A glutamine on an exposed β-strand marked the centre of the binding site on TFB5, a subunit of general transcription and DNA repair factor IIH, here from Dothideomycetes incertae sedis. A largely hydrophobic groove lay on one side of this strand and several acidic residues on the other. Nanobody variants directed at the site were each compared with the current lead, the best design up to that point. All structures and changes in binding were predicted by computation, and none was measured.

Target sequence: MPKATPGVLVQCDPSIKAIINKIDAERNDYIIEDIDDETCVVKESKYKELQERLKEELKDTVKEAEESGSD

Starting nanobody: EVQLVESGGGLVQPGRSLTLSCAASGFSIINRQSGWYRQAPGKQRELVAAIRRERTYYADSVKGRFTISRDNAKNSIYLQMNSLRPEDTALYYCAIDPSAGPPGWLSAGAGYWGQGTQVTVSS

Backbone model:
């Protein structure tokens, strides 16, 4: 049986990839394959949970940027 | 009113080339992760290639033969397929992540999708 890579391909900047790695390091629940600093494959059963957790981390980043007058 | 329209498929002999096109309307492809999937009869849909900004990804089975690209002015995504083989025979789909923010998320089960264009590689 050929091995399909089930999952969600994630492409992002290295800074966001680092946040994903940080989130995954807590429980090792999300990443199937860590391809490089900008790309990984995430479990299809868990990627929506990862999206929500990343959104929370990015909200805090956006709050800091808004407070500093970003954009 | 979001629409993806694939074209460029056909019947070709092994070793030949095809260019697939995906024209998007109703949204901009800029900063969205986009890709091509394919599904052969009796098999699961598989990711062939993906692109976000300047970053590309290719499945091992197509590396060196296929090239994904985009044209922001035409709001279109392309797949150049060279050195085609019978095992490349499949229905090819364009898929685009609806979110414009990083990261991009390409999955076989979600996003904006076209109707598919058939590629058949046979003697």
């Amino acid at each position: 049986m050929p091995k399909a890579t089930p999952g969600v391909l994630v492409q992002c900047d290295p800074s966001i990839k680092a946040i994903i790695n940080k989130i995954d390091a807590e429980r090792n629940d999300y990443i199937i394959e860590d391809i490089d600093d900008e790309t990984c494959v995430v479990k299809e059963s868990k990627y929506k949970e990862l999206q929500e957790r990343l959104k929370e981390e990015l909200k805090d980043t956006v709050k800091e940027a808004e407070e500093s007058g970003s954009d | 009113e979001v629409q993806l329209v694939e074209s460029g498929g056909g019947l070709v002999q092994p070793g030949r080339s095809l260019t697939l096109s995906c024209a998007a309307s109703g949204f901009s492809i800029i900063n969205r992760q986009s890709g091509w999937y394919r599904q052969a009869p009796g098999k699961q849909r598989e990711l062939v290639a993906a692109i976000r900004r300047e970053r590309t990804y290719y499945a091992d089975s197509v590396k060196g033969r296929f090239t994904i690209s985009r044209d922001n002015a035409k709001n279109s995504i392309y797949l150049q397929m060279n050195s085609l083989r019978p095992e490349d025979t499949a229905l090819y789909y364009c898929a685009i992540d609806p979110s414009a923010g990083p990261p991009g998320w390409l999955s076989a089960g979600a996003g904006y999708w076209g109707q598919g264009t058939q590629v058949t590689v046979s003697s």

Residues were numbered sequentially along each chain, without an antibody numbering scheme. In the starting model, CDR3 residues G104 and L106 paired backbone to backbone with the central glutamine, target Q11, and with target L9. CDR1, CDR2 and framework residue L47 also met this strand.

## Variant 1: R55V

In CDR2, R55 formed a salt bridge with target E38 and hydrogen-bonded through its backbone to target Q11. With R55V, predicted binding suffered. No reliable pose emerged, but a short, uncharged valine could not have kept the salt bridge.

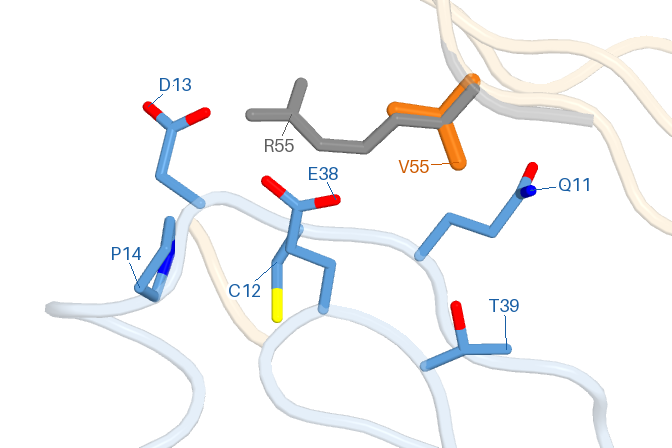
R55V laid onto the lead's pose, with the old side chain gray, the new one orange and target residues, including Q11 and E38, blue. The close-ups each come from a single predicted structure, whose polar contacts are dashed; only those that persist from model to model count as bonds in the text.

## Variant 2: Y57D

Y57 of CDR2 rested against target L9 and I35. Judged against the current lead, Y57D conferred diminished predicted binding. Its contacts were uncertain, although a small, charged aspartate was probably a poor partner for two aliphatic side chains.

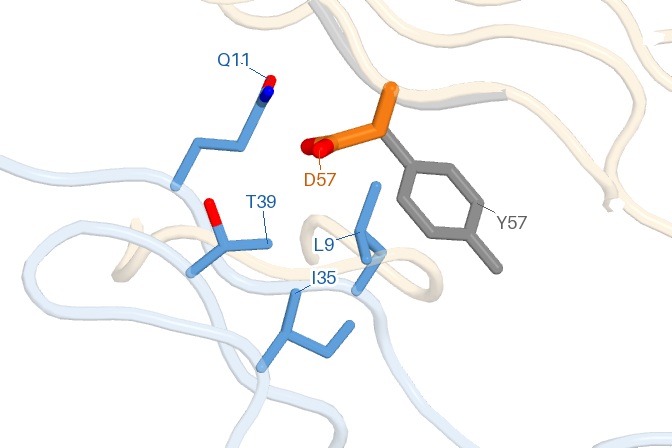
Y57D superimposed on the lead's pose beside target L9, Q11, I35 and T39.

## Variant 3: Y57N

The same tyrosine over target L9 and I35 was changed to a neutral amide. After Y57N, the computed affinity was lower. The variant could not be placed with confidence. Since asparagine and aspartate both fell short, lost hydrophobic surface seemed a better explanation than charge alone.

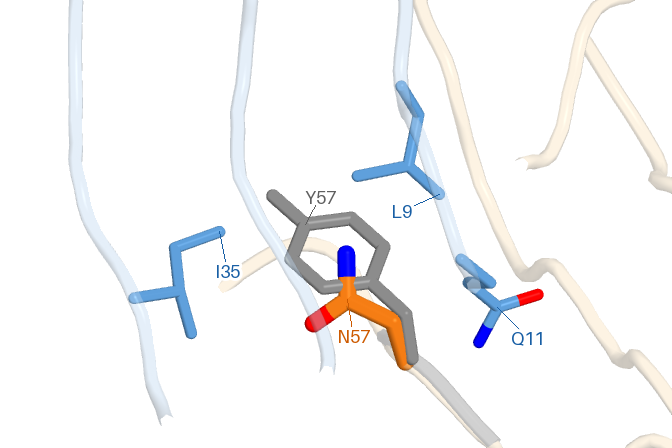
Y57N overlaid on the lead's pose near target L9, Q11 and I35.

## Variant 4: A110F

A110 in CDR3 only grazed target Y47. With A110F, the nanobody was predicted to grip the target worse. No dependable pose showed where the ring went, and it may have crowded either the target or its own loop.

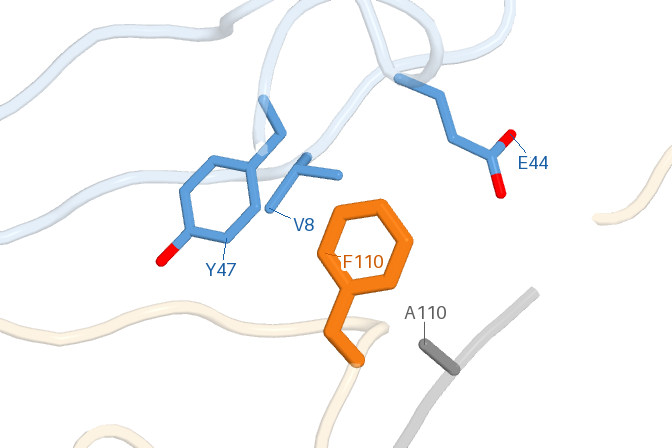
A110F with target V8, E44 and Y47.

## Variant 5: R53Y

R53 of CDR2 made marginal contact with target D13. The R53Y variant was expected to bind more weakly than the current lead. Its placement was unresolved, but removing a positive charge near an aspartate may have cost an attraction that needs little direct contact.

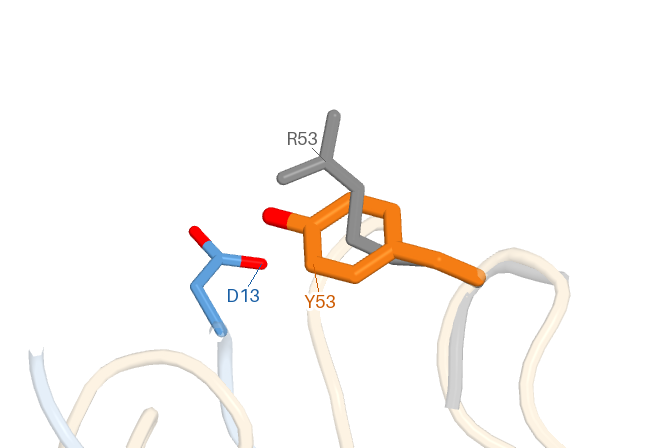
R53Y laid onto the lead's pose next to target D13.

## Variant 6: I51Y

I51, also in CDR2, lay just within reach of target Q11. When I51Y was made, modelled recognition of the target deteriorated. No trustworthy pose resulted, and the faint original contact did not explain the loss.

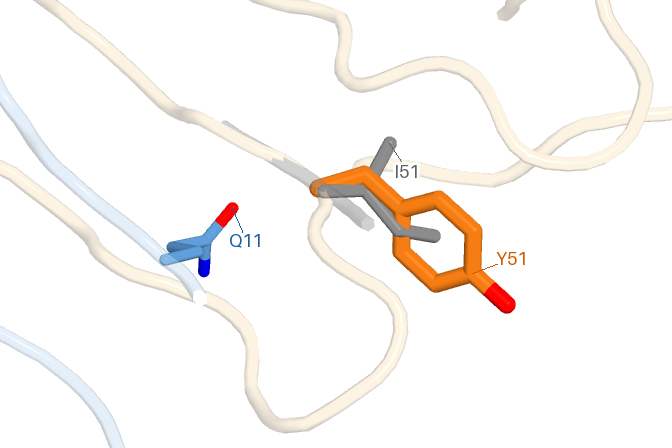
I51Y superimposed on the lead's pose with target Q11.

## Variant 7: R52F

The neighbouring R52 lay against target Q11 and hydrogen-bonded to it through the main chain. In the case of R52F, predicted binding suffered. The new contacts could not be established, but a rigid, nonpolar ring plausibly suited the glutamine less than a flexible, polar arginine did.

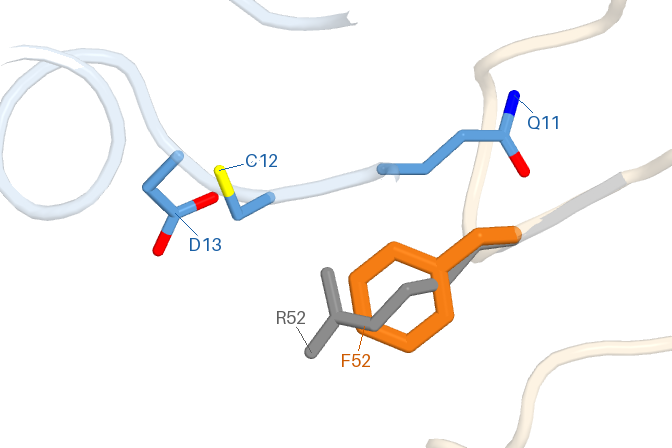
R52F overlaid on the lead's pose near target Q11, C12 and D13.

## Variant 8: W105L

W105 of CDR3 filled the groove between target strand residues V8 and V10 and helix residues Y47, L50, Q51 and L54. Relative to the current lead, W105L diminished computed binding. The model gave no firm pose. Leucine, though hydrophobic, was probably too small to span strand and helix as fully.

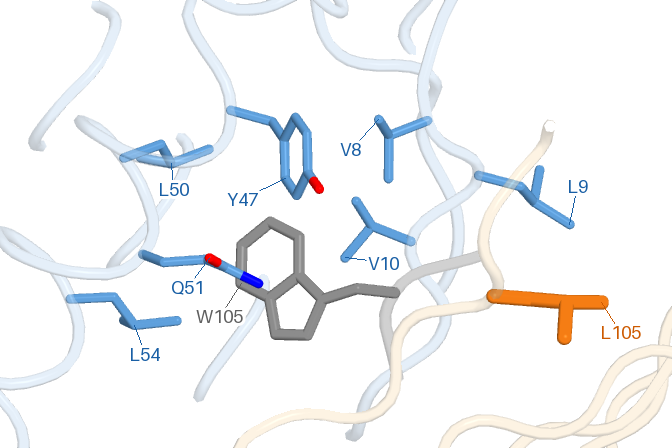
W105L laid onto the lead's pose among target V8, V10, Y47, L50, Q51 and L54.

## Variant 9: S107L

S107 in CDR3 brushed target V8 and E44. After S107L, the predicted affinity was lower. The bound arrangement was uncertain, but a bulky hydrocarbon may have been less welcome than a small hydroxyl beside the glutamate.

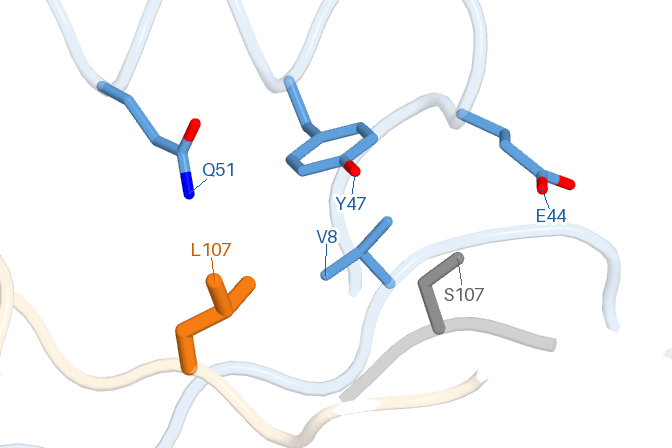
S107L superimposed on the lead's pose with target V8, E44, Y47 and Q51.

## Variant 10: W105Y

W105, which bridged the target's strand and helix, was exchanged for another aromatic residue. With W105Y, the modelled grip on the target was worse. No convincing pose was found. Aromatic character alone was apparently insufficient, perhaps because tyrosine offered less ring surface and brought a hydroxyl into a mostly nonpolar groove.

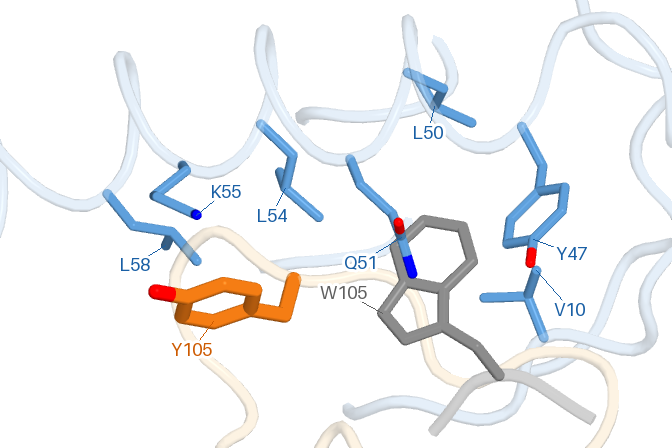
W105Y overlaid on the lead's pose near target V10, Y47, L50, Q51 and L54.

## Variant 11: R55L

Leucine replaced R55, the nanobody's salt-bridge partner for target E38. The R55L variant was predicted to show weaker binding than the current lead. Its contacts remained undefined. That leucine lost ground as valine had pointed to the missing charge as the shared cause.

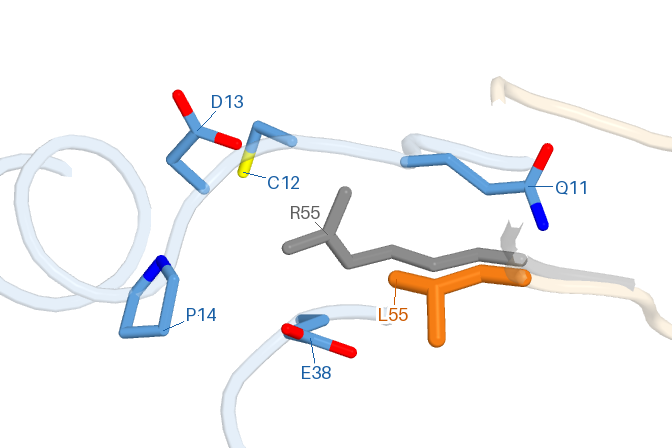
R55L laid onto the lead's pose beside target Q11, D13 and E38.

## Variant 12: W105I

W105, seated against target residues including V10, L50 and L54, was changed to a β-branched aliphatic residue. Once W105I was made, predicted recognition deteriorated, and the starting design remained the current lead. Again no pose was secure. Together, the three replacements suggested that the groove favored the breadth of an indole ring.

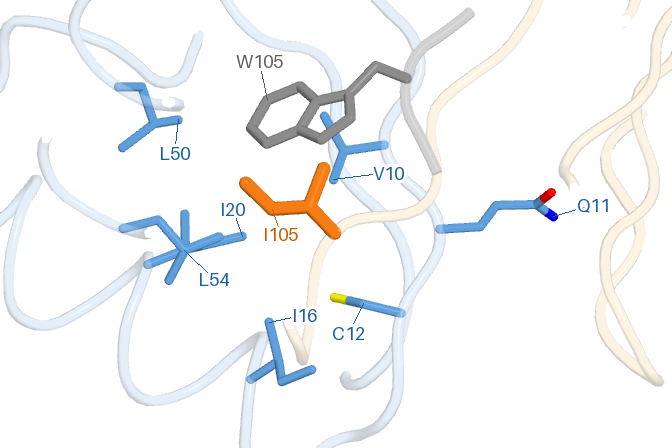
W105I superimposed on the lead's pose among target V10, C12, I16, L50 and L54.

## Variant 13: P103V

P103 in CDR3 contacted target V10, C12, I16 and L54. With P103V, predicted binding improved, and this variant became the current lead. V103 kept target C12 and I16 but not the other two contacts, and nanobody Q33 lost its hydrogen bond to the backbone of target Q11. The contacts therefore did not explain the gain. Valine may have relaxed the backbone beside the paired strand while keeping the position hydrophobic.

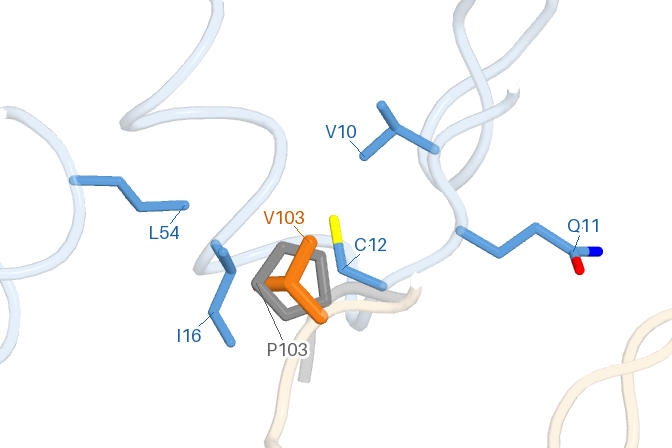
P103V with target V10, Q11, C12, I16 and L54.

## Variant 14: R55K

In the current lead, R55 still lay against target E38 and formed a salt bridge with it. Judged against that design, R55K conferred improved predicted binding and was carried forward with P103V. K55 stayed against E38, gained a salt bridge to target D36 and hydrogen-bonded through its backbone to target Q11. Lysine kept the charge that valine and leucine had removed, and probably placed it better within the acidic patch.

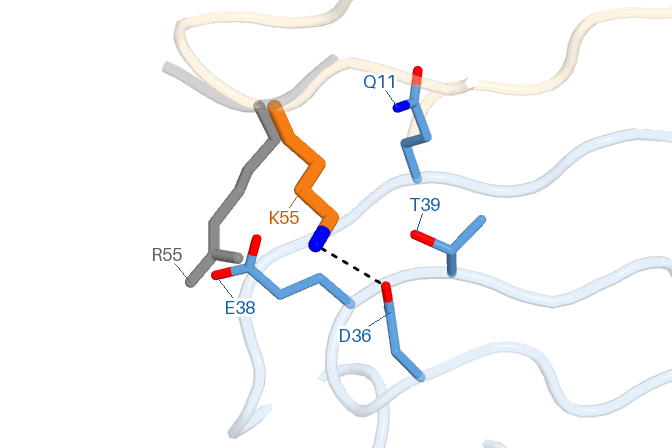
R55K with target Q11, D36, E38 and T39.

## Variant 15: Q33M

Q33 of CDR1 touched target Q11 and hydrogen-bonded both to it and to the backbone of target L9. After Q33M, the computed affinity was higher, and the edit joined the current lead. M33 gave up those bonds and packed against L9 and Q11. Nanobody R52 and K55 lost their main-chain bonds to Q11, but the R52 side chain now bonded to its backbone and side chain, and K55 leaned against it. The gain may have come from nonpolar packing, from this rearrangement or from both.

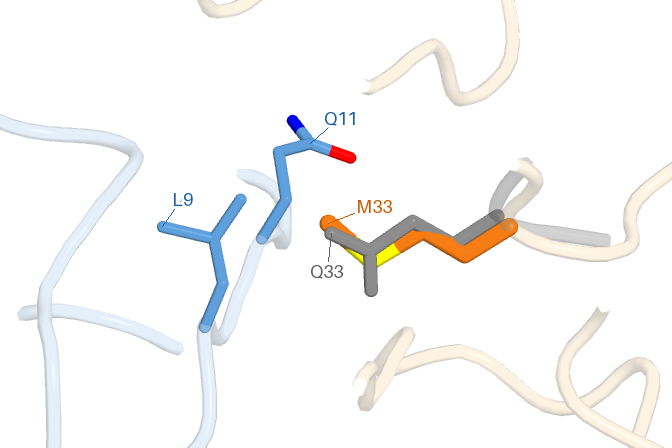
Q33M with target L9 and Q11.

## Variant 16: G104I

G104 in CDR3 shared a backbone hydrogen bond with target Q11. With G104I, the nanobody was predicted to grip the target far worse. That bond survived, but R52 lost its bond to the Q11 backbone, and S107 lost one that it made to target E44 in the current lead. Accommodating a branched side chain probably shifted the surrounding interface.

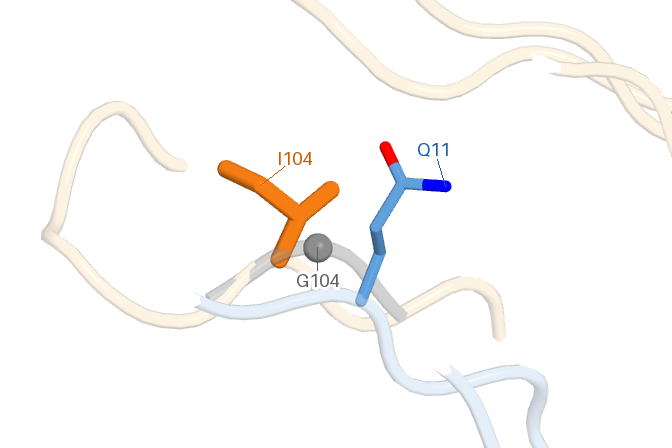
G104I with target Q11.

## Variant 17: L106G

L106 of CDR3 paired through its backbone with target L9. The L106G variant was expected to bind far more weakly than the current lead. No reliable pose was obtained. Since glycine can make the same backbone bond, the leucine side chain may have served to hold the loop in shape for pairing.

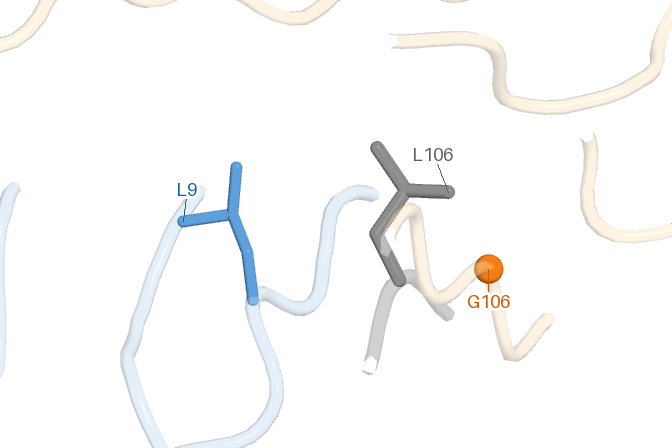
L106G overlaid on the lead's pose beside target L9.

## Variant 18: G104F

Nanobody G104, the backbone partner of target Q11, was given an aromatic side chain. When G104F was made, modelled recognition deteriorated. As with isoleucine, the pairing persisted while the bonds from R52 to the target Q11 backbone and from S107 to target E44 disappeared. The penalty was smaller, but both results suggested little tolerance for bulk here.

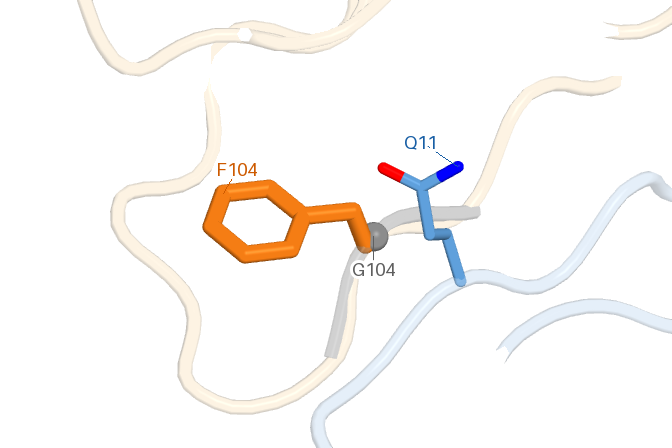
G104F with target Q11.

## The preferred design and the target's requirements

The best design overall was P103V+R55K+Q33M. Its predicted binding was far better than that of the start, and its interface was modelled with confidence.

Final nanobody: EVQLVESGGGLVQPGRSLTLSCAASGFSIINRMSGWYRQAPGKQRELVAAIRREKTYYADSVKGRFTISRDNAKNSIYLQMNSLRPEDTALYYCAIDPSAGPVGWLSAGAGYWGQGTQVTVSS

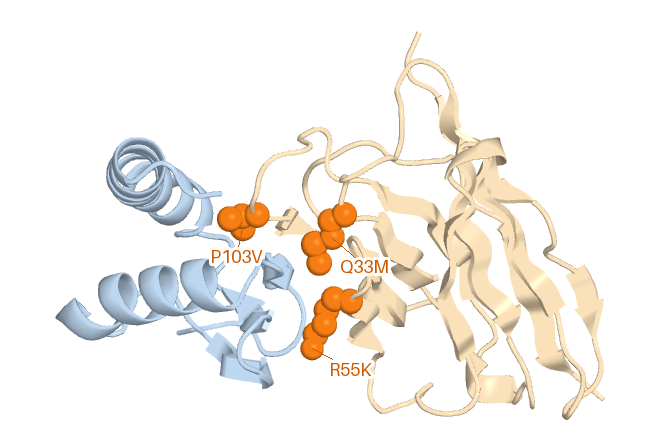
The whole final complex, with the target pale blue, the nanobody pale orange and the changed side chains M33, K55 and V103 as orange spheres.

The predictions favored a CDR3 that paired with the target strand at L9 and Q11, using glycine at 104 and leucine at 106, while tryptophan at 105 filled the groove between strand and helix. Valine was preferred to proline at 103, where in the final model it met target C12, I16 and L54. A small, polar serine at 107 suited target V8 and E44.

Outside CDR3, they favored hydrophobic cover for target L9, supplied by M33 and Y57 alongside L47, and an arginine at 52 able to hydrogen-bond to target Q11. Position 55 called for a positive charge, best provided by lysine, which bridged target D36 and E38 in the final model.

The predictions disfavored bulk at 104, glycine at 106, smaller substitutes for W105 and small polar residues at 57. They also weighed against replacing the basic residues at 52, 53 and 55 with uncharged ones, and against placing larger hydrophobic side chains at the lightly contacting positions 51, 107 and 110.